The target is an RNase III domain-containing protein, possibly just one domain of it.

Target sequence: MRGQQVMERIIQRKFRNPKLLEEALIAAGADVEPPKNNKKRQGNKRLALIGDAVLRLTLVDDGILLGKTTGQCQSICSAEASNAALFQIEEQHHLAPFIQTSPAQKGHVSPITGATTVEALVGAVWLDCGRNYAHVHEIIHGLGVGESLLNDRNHTYGPQVPHEEQSRVEAGSHALT

Starting minibinder sequence: MSEKARELARLERRLGELNRESDRIIERADEIYARRATPEGNDPARNAAEEAELDRLISGVMDPKDETKSAIDAVRAR

This is the structural model for those sequences.
Amino acid sequence: MRGQQVMERIIQRKFRNPKLLEEALIAAGADVEPPKNNKKRQGNKRLALIGDAVLRLTLVDDGILLGKTTGQCQSICSAEASNAALFQIEEQHHLAPFIQTSPAQKGHVSPITGATTVEALVGAVWLDCGRNYAHVHEIIHGLGVGESLLNDRNHTYGPQVPHEEQSRVEAGSHALT
Amino acid sequence: MSEKARELARLERRLGELNRESDRIIERADEIYARRATPEGNDPARNAAEEAELDRLISGVMDPKDETKSAIDAVRAR
């Protein structure tokens, strides 16, 4: 299985440390059997913690540049980094086959698992690229996170049309997704 | 203000609390790794204890965050 290379094409990053990408794709509990191990298995939770913070920073940064208030930025984070929104990102990129789930899930990817995996992928990129915000920001947009910010009817936004037009992040319909 | 609006406000307040806790855990991790970047600060026994501390902190915040986010999604759906 060449899932690593497919994932790298989806993310548009060749990982310097492939183990970071591997870790991001292991859902919590994927390698834990309840009667076998008392140690709680975290899977990708550590990467997801980091990725969640980077996503929130990205969305606030975008919101401020589009003229949003502090309260609007908080609402944008709650909506655009919601489990539902990030699960949609996971589905649009067809990541489910690459996610190692617990045996009880039988390959089913729940909204929480899908959302957490997207966060973990962001966290993995953040660490792998040496915390290069500009690069991670491009990766986040390339995945399609925050796309609704540019089209929100009740918000002011700046002239970002060229980047959004070039950002073909729809699920596999463009060369970059 | 409807019952749904009040419930959403409670959940978003809870999520904000959990996000602040999450950010404090990240700050703690940054402090730990900054100290380990010096020869004087890189002690294997201390490192092992700190990794266990971080693992406990991360599980303690991420599970409630996932639950709270799922509850918010459910409220928004109806």
């Amino acid at each position: 299985m060449r899932g690593q290379q497919v994932m790298e094409r989806i993310i548009q990053r060749k990982f310097r440390n492939p183990k970071l990408l591997e870790e991001a794709l292991i859902a919590a509990g994927a390698d834990v059997e309840p009667p076998k191990n008392n140690k709680k298995r975290q899977g990708n939770k550590r990467l997801a913690l980091i990725g969640d913070a980077v996503l929130r920073l990205t969305l606030v940064d975008d919101g401020i540049l589009l003229g949003k208030t502090t309260g609007q930025c908080q609402s944008i984070c709650s909506a655009e980094a919601s489990n539902a929104a990030l699960f949609q990102i996971e589905e649009q990129h067809h990541l489910a086959p690459f996610i190692q789930t617990s045996p009880a899930q039988k390959g089913h990817v729940s909204p929480i698992t899908g959302a957490t995996t997207v966060e973990a992928l962001v966290g993995a990129v953040w660490l792998d690229c040496g915390r290069n915000y500009a690069h991670v920001h491009e990766i986040i947009h390339g995945l399609g996170v925050g796309e609704s910010l540019l089209n929100d009817r009740n918000h002011t936004y700046g002239p970002q049309v060229p980047h959004e037009e070039q950002s073909r992040v729809e699920a596999g319909s463009h060369a970059l997704t | 203000m409807s019952e749904k609006a009040r419930e959403l406000a409670r959940l978003e307040r809870r999520l904000g609390e959990l996000n602040r806790e999450s950010d404090r855990i990240i700050e703690r991790a940054d402090e730990i790794y900054a100290r380990r970047a010096t020869p004087e600060g890189n002690d294997p026994a201390r490192n092992a204890a700190e990794e266990a501390e971080l693992d406990r902190l991360i599980s303690g915040v991420m599970d409630p965050k996932d639950e709270t986010k799922s509850a918010i999604d459910a409220v928004r759906a109806r």

Every structure and every effect on binding described here is computed, and none has been measured.

Round 1 tries K65M, in the binder's second helix, and the model says it likely has no effect on binding. K65 forms a salt bridge with the target's D52 but also sits near the positive target residue R56. Methionine only grazes D52. Losing an attraction and a repulsion together may roughly cancel out. The starting design remains the baseline.

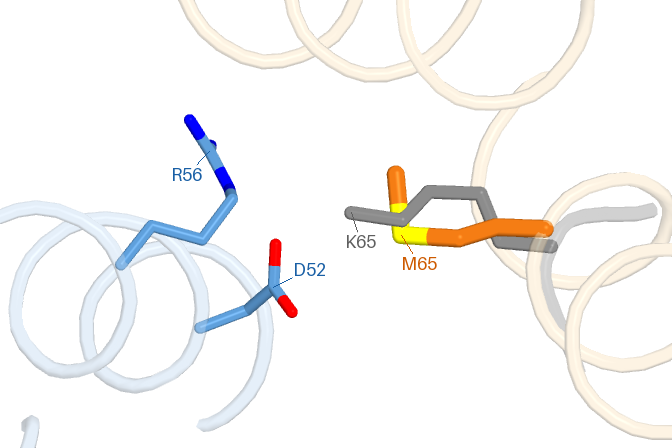
K65M beside target D52 and R56, with the old side chain in gray, the new one in orange and the target's residues in blue. The close-ups each come from a single predicted structure, whose polar contacts are dashed; the discussion ignores those that don't recur across predictions.

Round 2 makes A5E+N19D, both in the first helix, and the predicted hold on the target is firmer than the baseline's. Position 5 has no lasting target contact before or after. N19 rests against the target's R56, and aspartate keeps that packing while adding a salt bridge, despite the like charge of target D52 nearby. That bridge is the plausible source of the gain, though neither mutation is tested alone. Both enter the baseline.

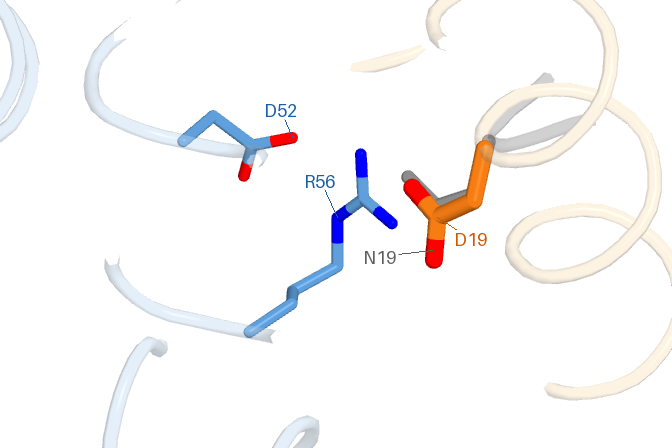
N19D with target residues D52 and R56.

With D19S in round 3, the modelled interaction is greatly weakened. Serine still lies against the target's R56, but a hydrogen bond replaces the salt bridge. Meanwhile binder S22 picks up packing on target L49 and binder I58 loses it. A neutral hydrogen bond seems a poor substitute for a negative charge facing this arginine, so D19 stays.

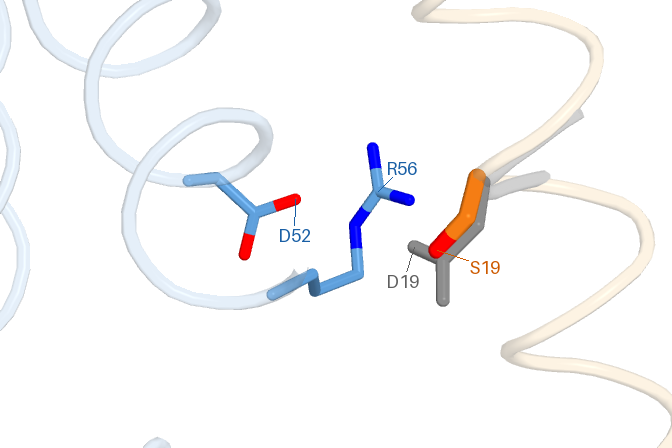
D19S with target residues D52 and R56.

Round 4 tests E51L+K69R in the second helix, which the model expects to diminish binding sharply. E51 has a salt bridge to the target's R46, which leucine hardly reaches. Arginine at 69 preserves the lysine's bridges to target D52 and E119 and its packing on N83, and binder S70 gains a hydrogen bond to N83. The lost R46 bridge is the obvious suspect, but the bulkier arginine cannot be cleared. Neither mutation is kept.

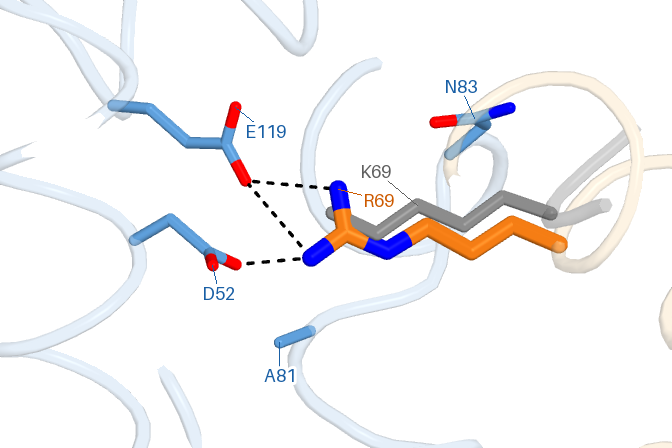
K69R among target residues D52, A81, N83 and E119.

Round 5 is Y33F, whose computed grip is neither firmer nor looser than the baseline's. Removing the hydroxyl from this first-helix residue removes its hydrogen bond to the target's R46, leaving the ring in marginal contact. Elsewhere, binder S70 and the backbone of binder D66 gain hydrogen bonds to target N83. Either the hydroxyl matters little or those gains offset its loss. The baseline keeps tyrosine.

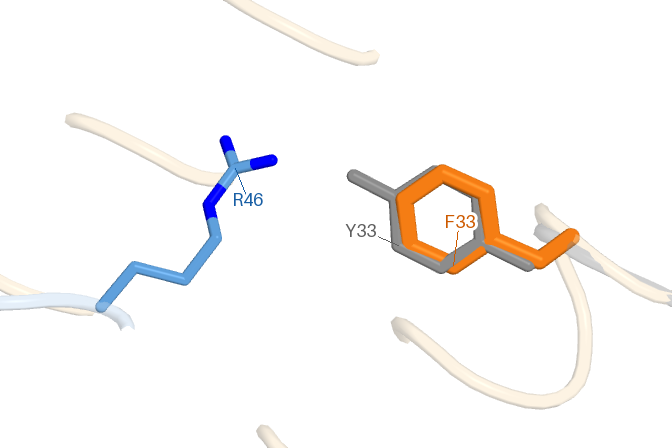
Y33F near target R46, with the old binder laid onto the new pose.

In round 6, Y33E+K65A, the predicted interaction is much weaker. The mutations remove the tyrosine that hydrogen bonds to target R46 and the lysine that pairs with target D52. The model cannot place this variant with confidence, so there are no new contacts to interpret. Phenylalanine and methionine are each tolerated at these positions, which hints that bulk matters at one or both, but that is a guess. The pair is dropped.

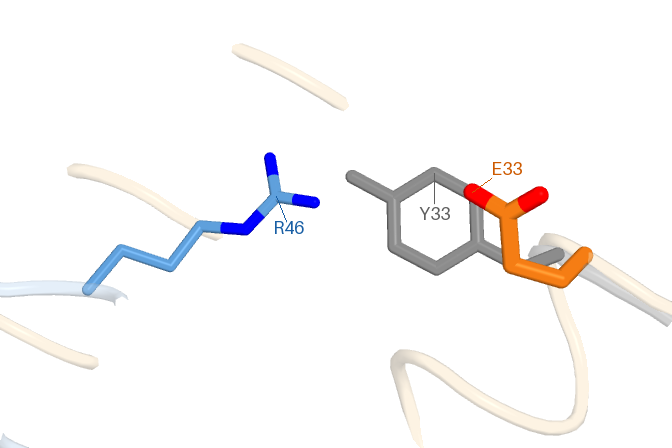
Y33E near target R46, with the variant laid onto the earlier design's pose.

Round 7 brings R76M, and according to the model it likely costs a great deal of binding. Late in the second helix, R76 hydrogen bonds to both the backbone and side chain of the target's S78 and leans on A79. Methionine is long but cannot donate those bonds, and it makes no stable contact. Binder E12 also loses its backbone hydrogen bond with target Q74. The arginine's polar tip appears to anchor this end of the interface, and it stays.

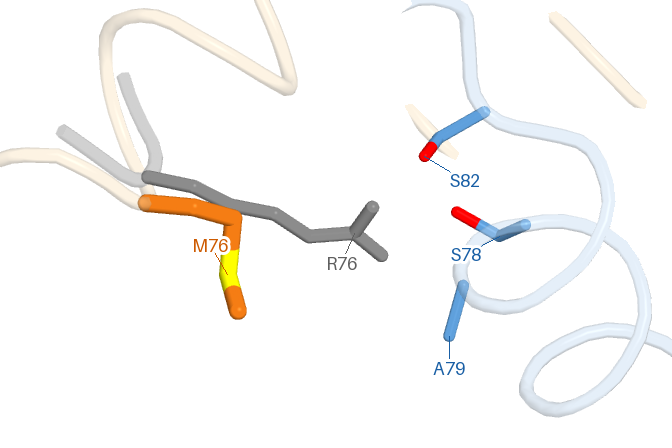
R76M with target residues S78, A79 and S82.

Round 8 tries D73T, and against the baseline its predicted hold is far looser. D73, in the second helix, hydrogen bonds to the backbone of target A84, whereas threonine finds no consistent partner. Binder E12 stops packing on target S78, binder K69 leaves target N83, and binder R76 loses its bond to the S78 backbone. New contacts from binder E12 to target Q74 and binder I26 to target I50 evidently do not compensate. D73 probably helps seat this whole stretch, and is retained.

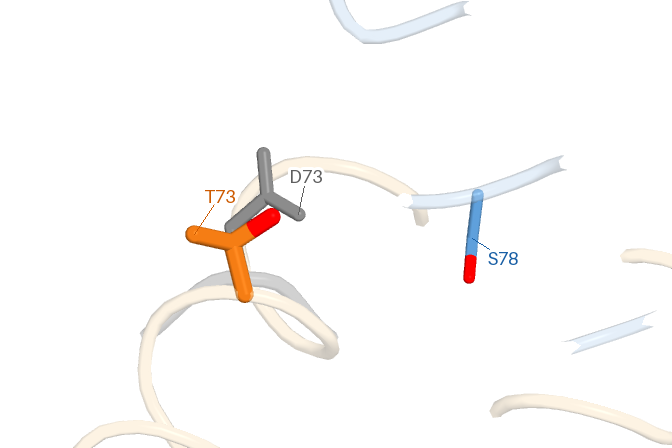
D73T near target S78, with the old binder laid onto the new pose.

With E12R in round 9, the computed interaction is weakened. E12, in the first helix, has a backbone hydrogen bond with target Q74, and both packs against and hydrogen bonds to target S78. Arginine keeps the S78 contacts and reaches S75, but the Q74 bond goes, as do binder R76's hydrogen bonds to S78. A second long, positive side chain may be displacing R76. The mutation is set aside.

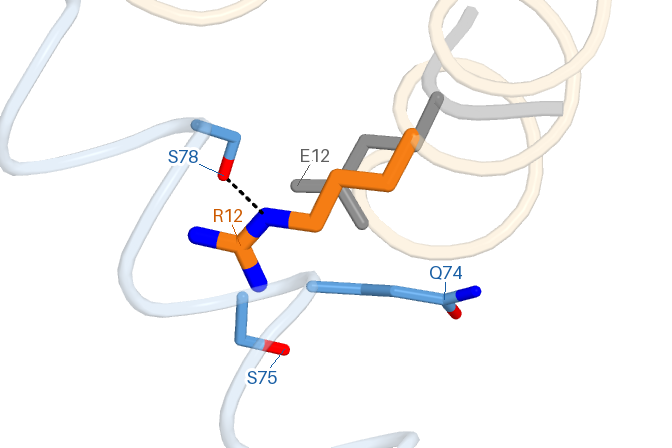
E12R with target residues Q74, S75 and S78.

Round 10 makes R78Q at the binder's C-terminus, which the model suggests leaves binding unchanged. Neither side chain at this loop position engages the target steadily. The backbone hydrogen bond between binder E12 and target Q74 disappears without apparent cost, so it may contribute little. The baseline stands.

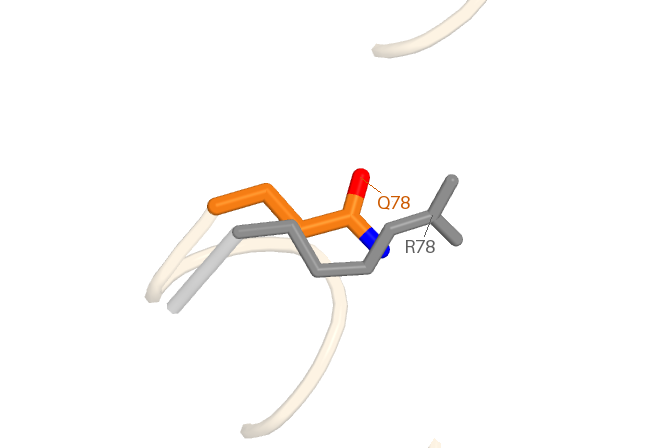
R78Q on the binder, with no target residue close enough to be drawn.

Round 11 tests D66N, and the modelled grip is firmer than the baseline's. D66, in the second helix, only brushes the target's N83, I112 and T116, while asparagine settles against I112. The two side chains are nearly the same size, so the likely difference is charge: a neutral amide is easier to bury beside a hydrophobic residue than a carboxylate is. D66N joins the baseline.

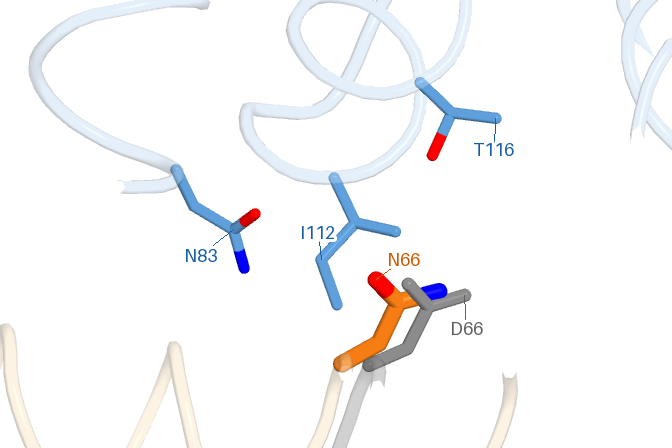
D66N with target residues N83, I112 and T116.

In round 12, N66E+D73Q, the interaction is predicted to weaken greatly. Glutamate returns a charge to 66 and gives up the packing on target I112. Glutamine at 73 loses the aspartate's packing and backbone hydrogen bond at target A84, only skimming S82 and A84. Binder R76 again loses its bond to the target's S78 backbone, though binder D30 gains a salt bridge to target R131. Earlier rounds make both mutations suspect, and their shares cannot be separated. Both are discarded.

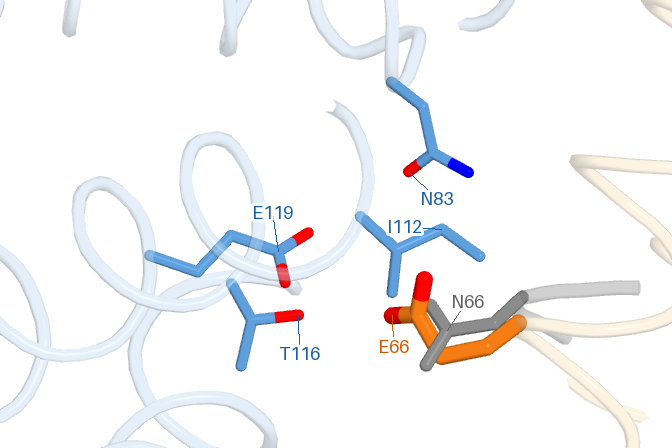
N66E with target residues N83, I112, T116 and E119.

Round 13 is M62Y, which by the model's account likely diminishes binding. M62, midway along the second helix, sits on the target's A48 and L49. Tyrosine keeps those contacts, adds packing on K45 and T116, and hydrogen bonds to T116 and E119, while binder S22 gains contact with L49. These richer contacts do not explain the result. Perhaps the rigid ring fits less comfortably than flexible methionine, which stays.

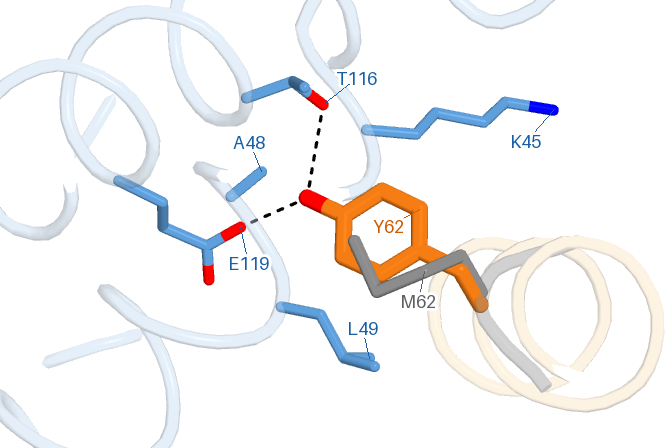
M62Y among target residues K45, A48, L49, T116 and E119.

Round 14 tries S59D, and the predicted hold is about level with the baseline's. S59, in the second helix, hydrogen bonds to target Q42 and K45. Aspartate keeps the Q42 bond and forms a salt bridge with K45, but binder D63 loses its own bridge to that lysine, and binder M62 shifts from target A48 to K45. It looks as though one bridge simply replaces another. Serine remains.

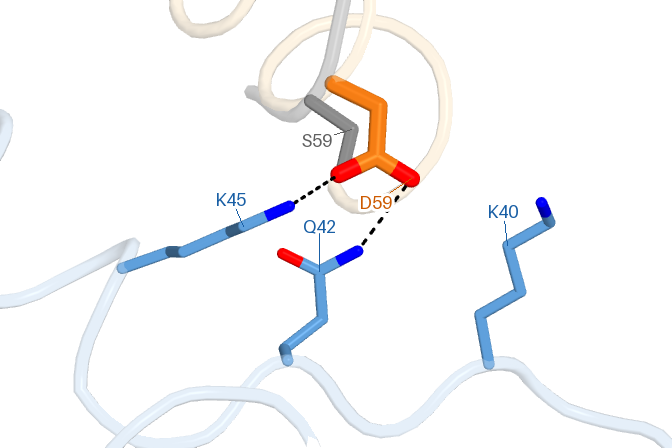
S59D with target residues K40, Q42 and K45.

With D19W+K65D in round 15, the modelled interaction is severely weakened. Tryptophan spreads over the target's R56, Q74 and C77 but cannot make the salt bridge to R56. Aspartate at 65 turns an attraction to target D52 into a like-charge encounter. Binder E12 gains packing on target S75, and binder M62 loses target A48. Either disrupted charge pair could be responsible, and neither mutation is carried forward.

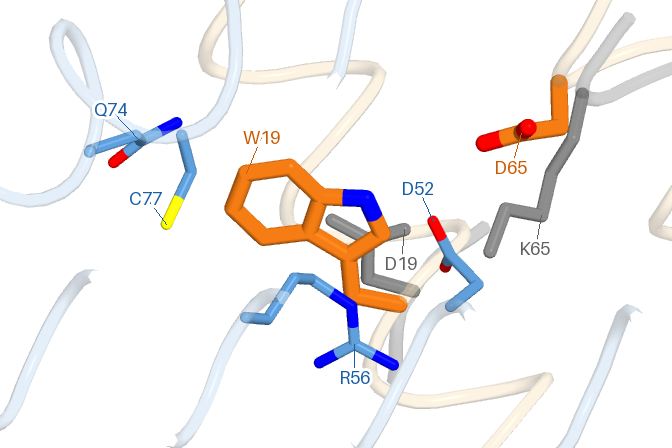
D19W+K65D with target residues D52, R56, Q74 and C77.

Round 16 makes A29I, and the model indicates that it likely enhances binding. Alanine at this first-helix position has no steady target contact, but isoleucine reaches the target's R46, whose long aliphatic stem offers a surface for hydrophobic packing. Binder I26 also gains contact with target I50, and binder D30 forms a salt bridge with target R131. Filling the gap plausibly makes this part of the helix sit more snugly. A29I goes into the baseline.

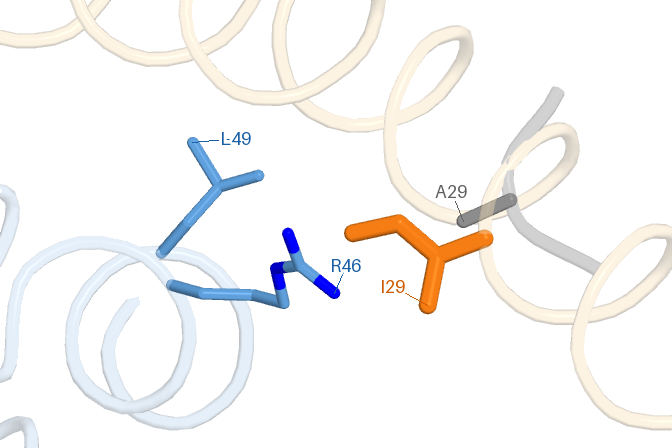
A29I with target residues R46 and L49.

Round 17 tests the neighbouring D30N, and its computed hold is no tighter or looser than the baseline's. The neutral amide gives up the salt bridge and scarcely meets the target's R131, and binder I26 loses its packing on target I50. Both contacts therefore seem dispensable, which points to the isoleucine's own packing as the main benefit of A29I. D30 is left in place.

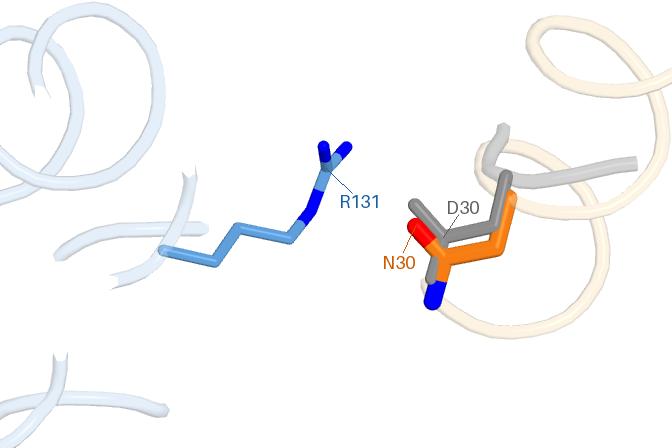
D30N with target residue R131.

In round 18, E12D, the predicted interaction is preserved. The shorter acid loses the hydrogen bonds with target Q74 and S78 and has only slight contact with S78. E12's own contacts thus appear to matter little, consistent with E12R doing its harm by disturbing binder R76. The baseline keeps glutamate.

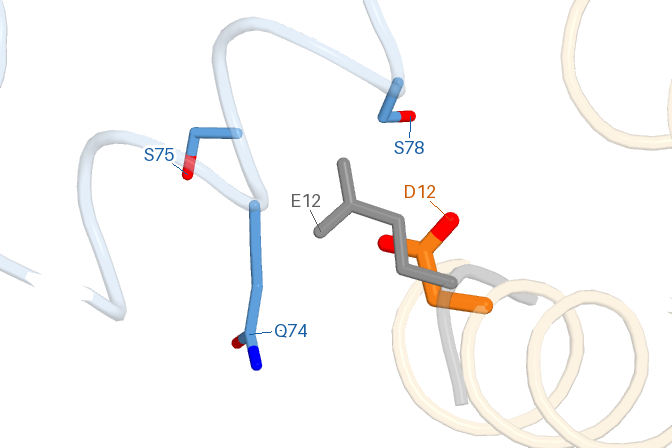
E12D with target residues Q74, S75 and S78.

The best design overall is the round 16 baseline, carrying A5E+N19D+A29I+D66N. It is predicted to bind far better than the starting design, and its modelled interface is a confident one.

Final sequence: MSEKERELARLERRLGELDRESDRIIERIDEIYARRATPEGNDPARNAAEEAELDRLISGVMDPKNETKSAIDAVRAR

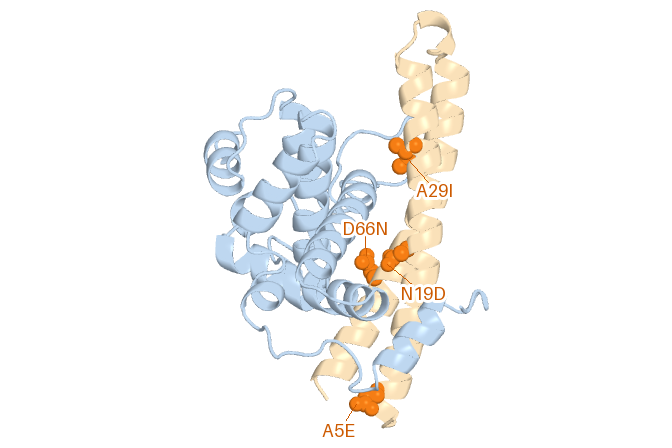
The whole final complex, with the target in pale blue, the binder in pale orange and the side chains that differ from the start as orange spheres.

The predictions favor a binder with aspartate at 19 facing target R56, aspartate at 73 against the backbone of target A84, and arginine at 76 hydrogen bonding to target S78. Replacing any of these alone brings a large predicted loss. They also favor isoleucine at 29 against target R46, neutral asparagine at 66 on target I112, and methionine over tyrosine at 62. Binder I25, I26 and I58 supply further packing around target K45, R46, L49 and I50, though they are never varied. Binder E51, paired with target R46, and K69, paired with target D52 and E119, are best left alone, with the caveat that they are only changed together.

The model allows some freedom: aspartate at binder positions 12 or 59, asparagine at 30, phenylalanine at 33, methionine at 65 and glutamine at 78 are each tolerated. It argues against arginine at 12, a negative charge at 66 and, less certainly, an acid at 65 next to target D52. Above all, the predictions favor keeping the polar anchors and filling gaps with modest side chains, since extra contacts or another salt bridge do not reliably improve computed binding.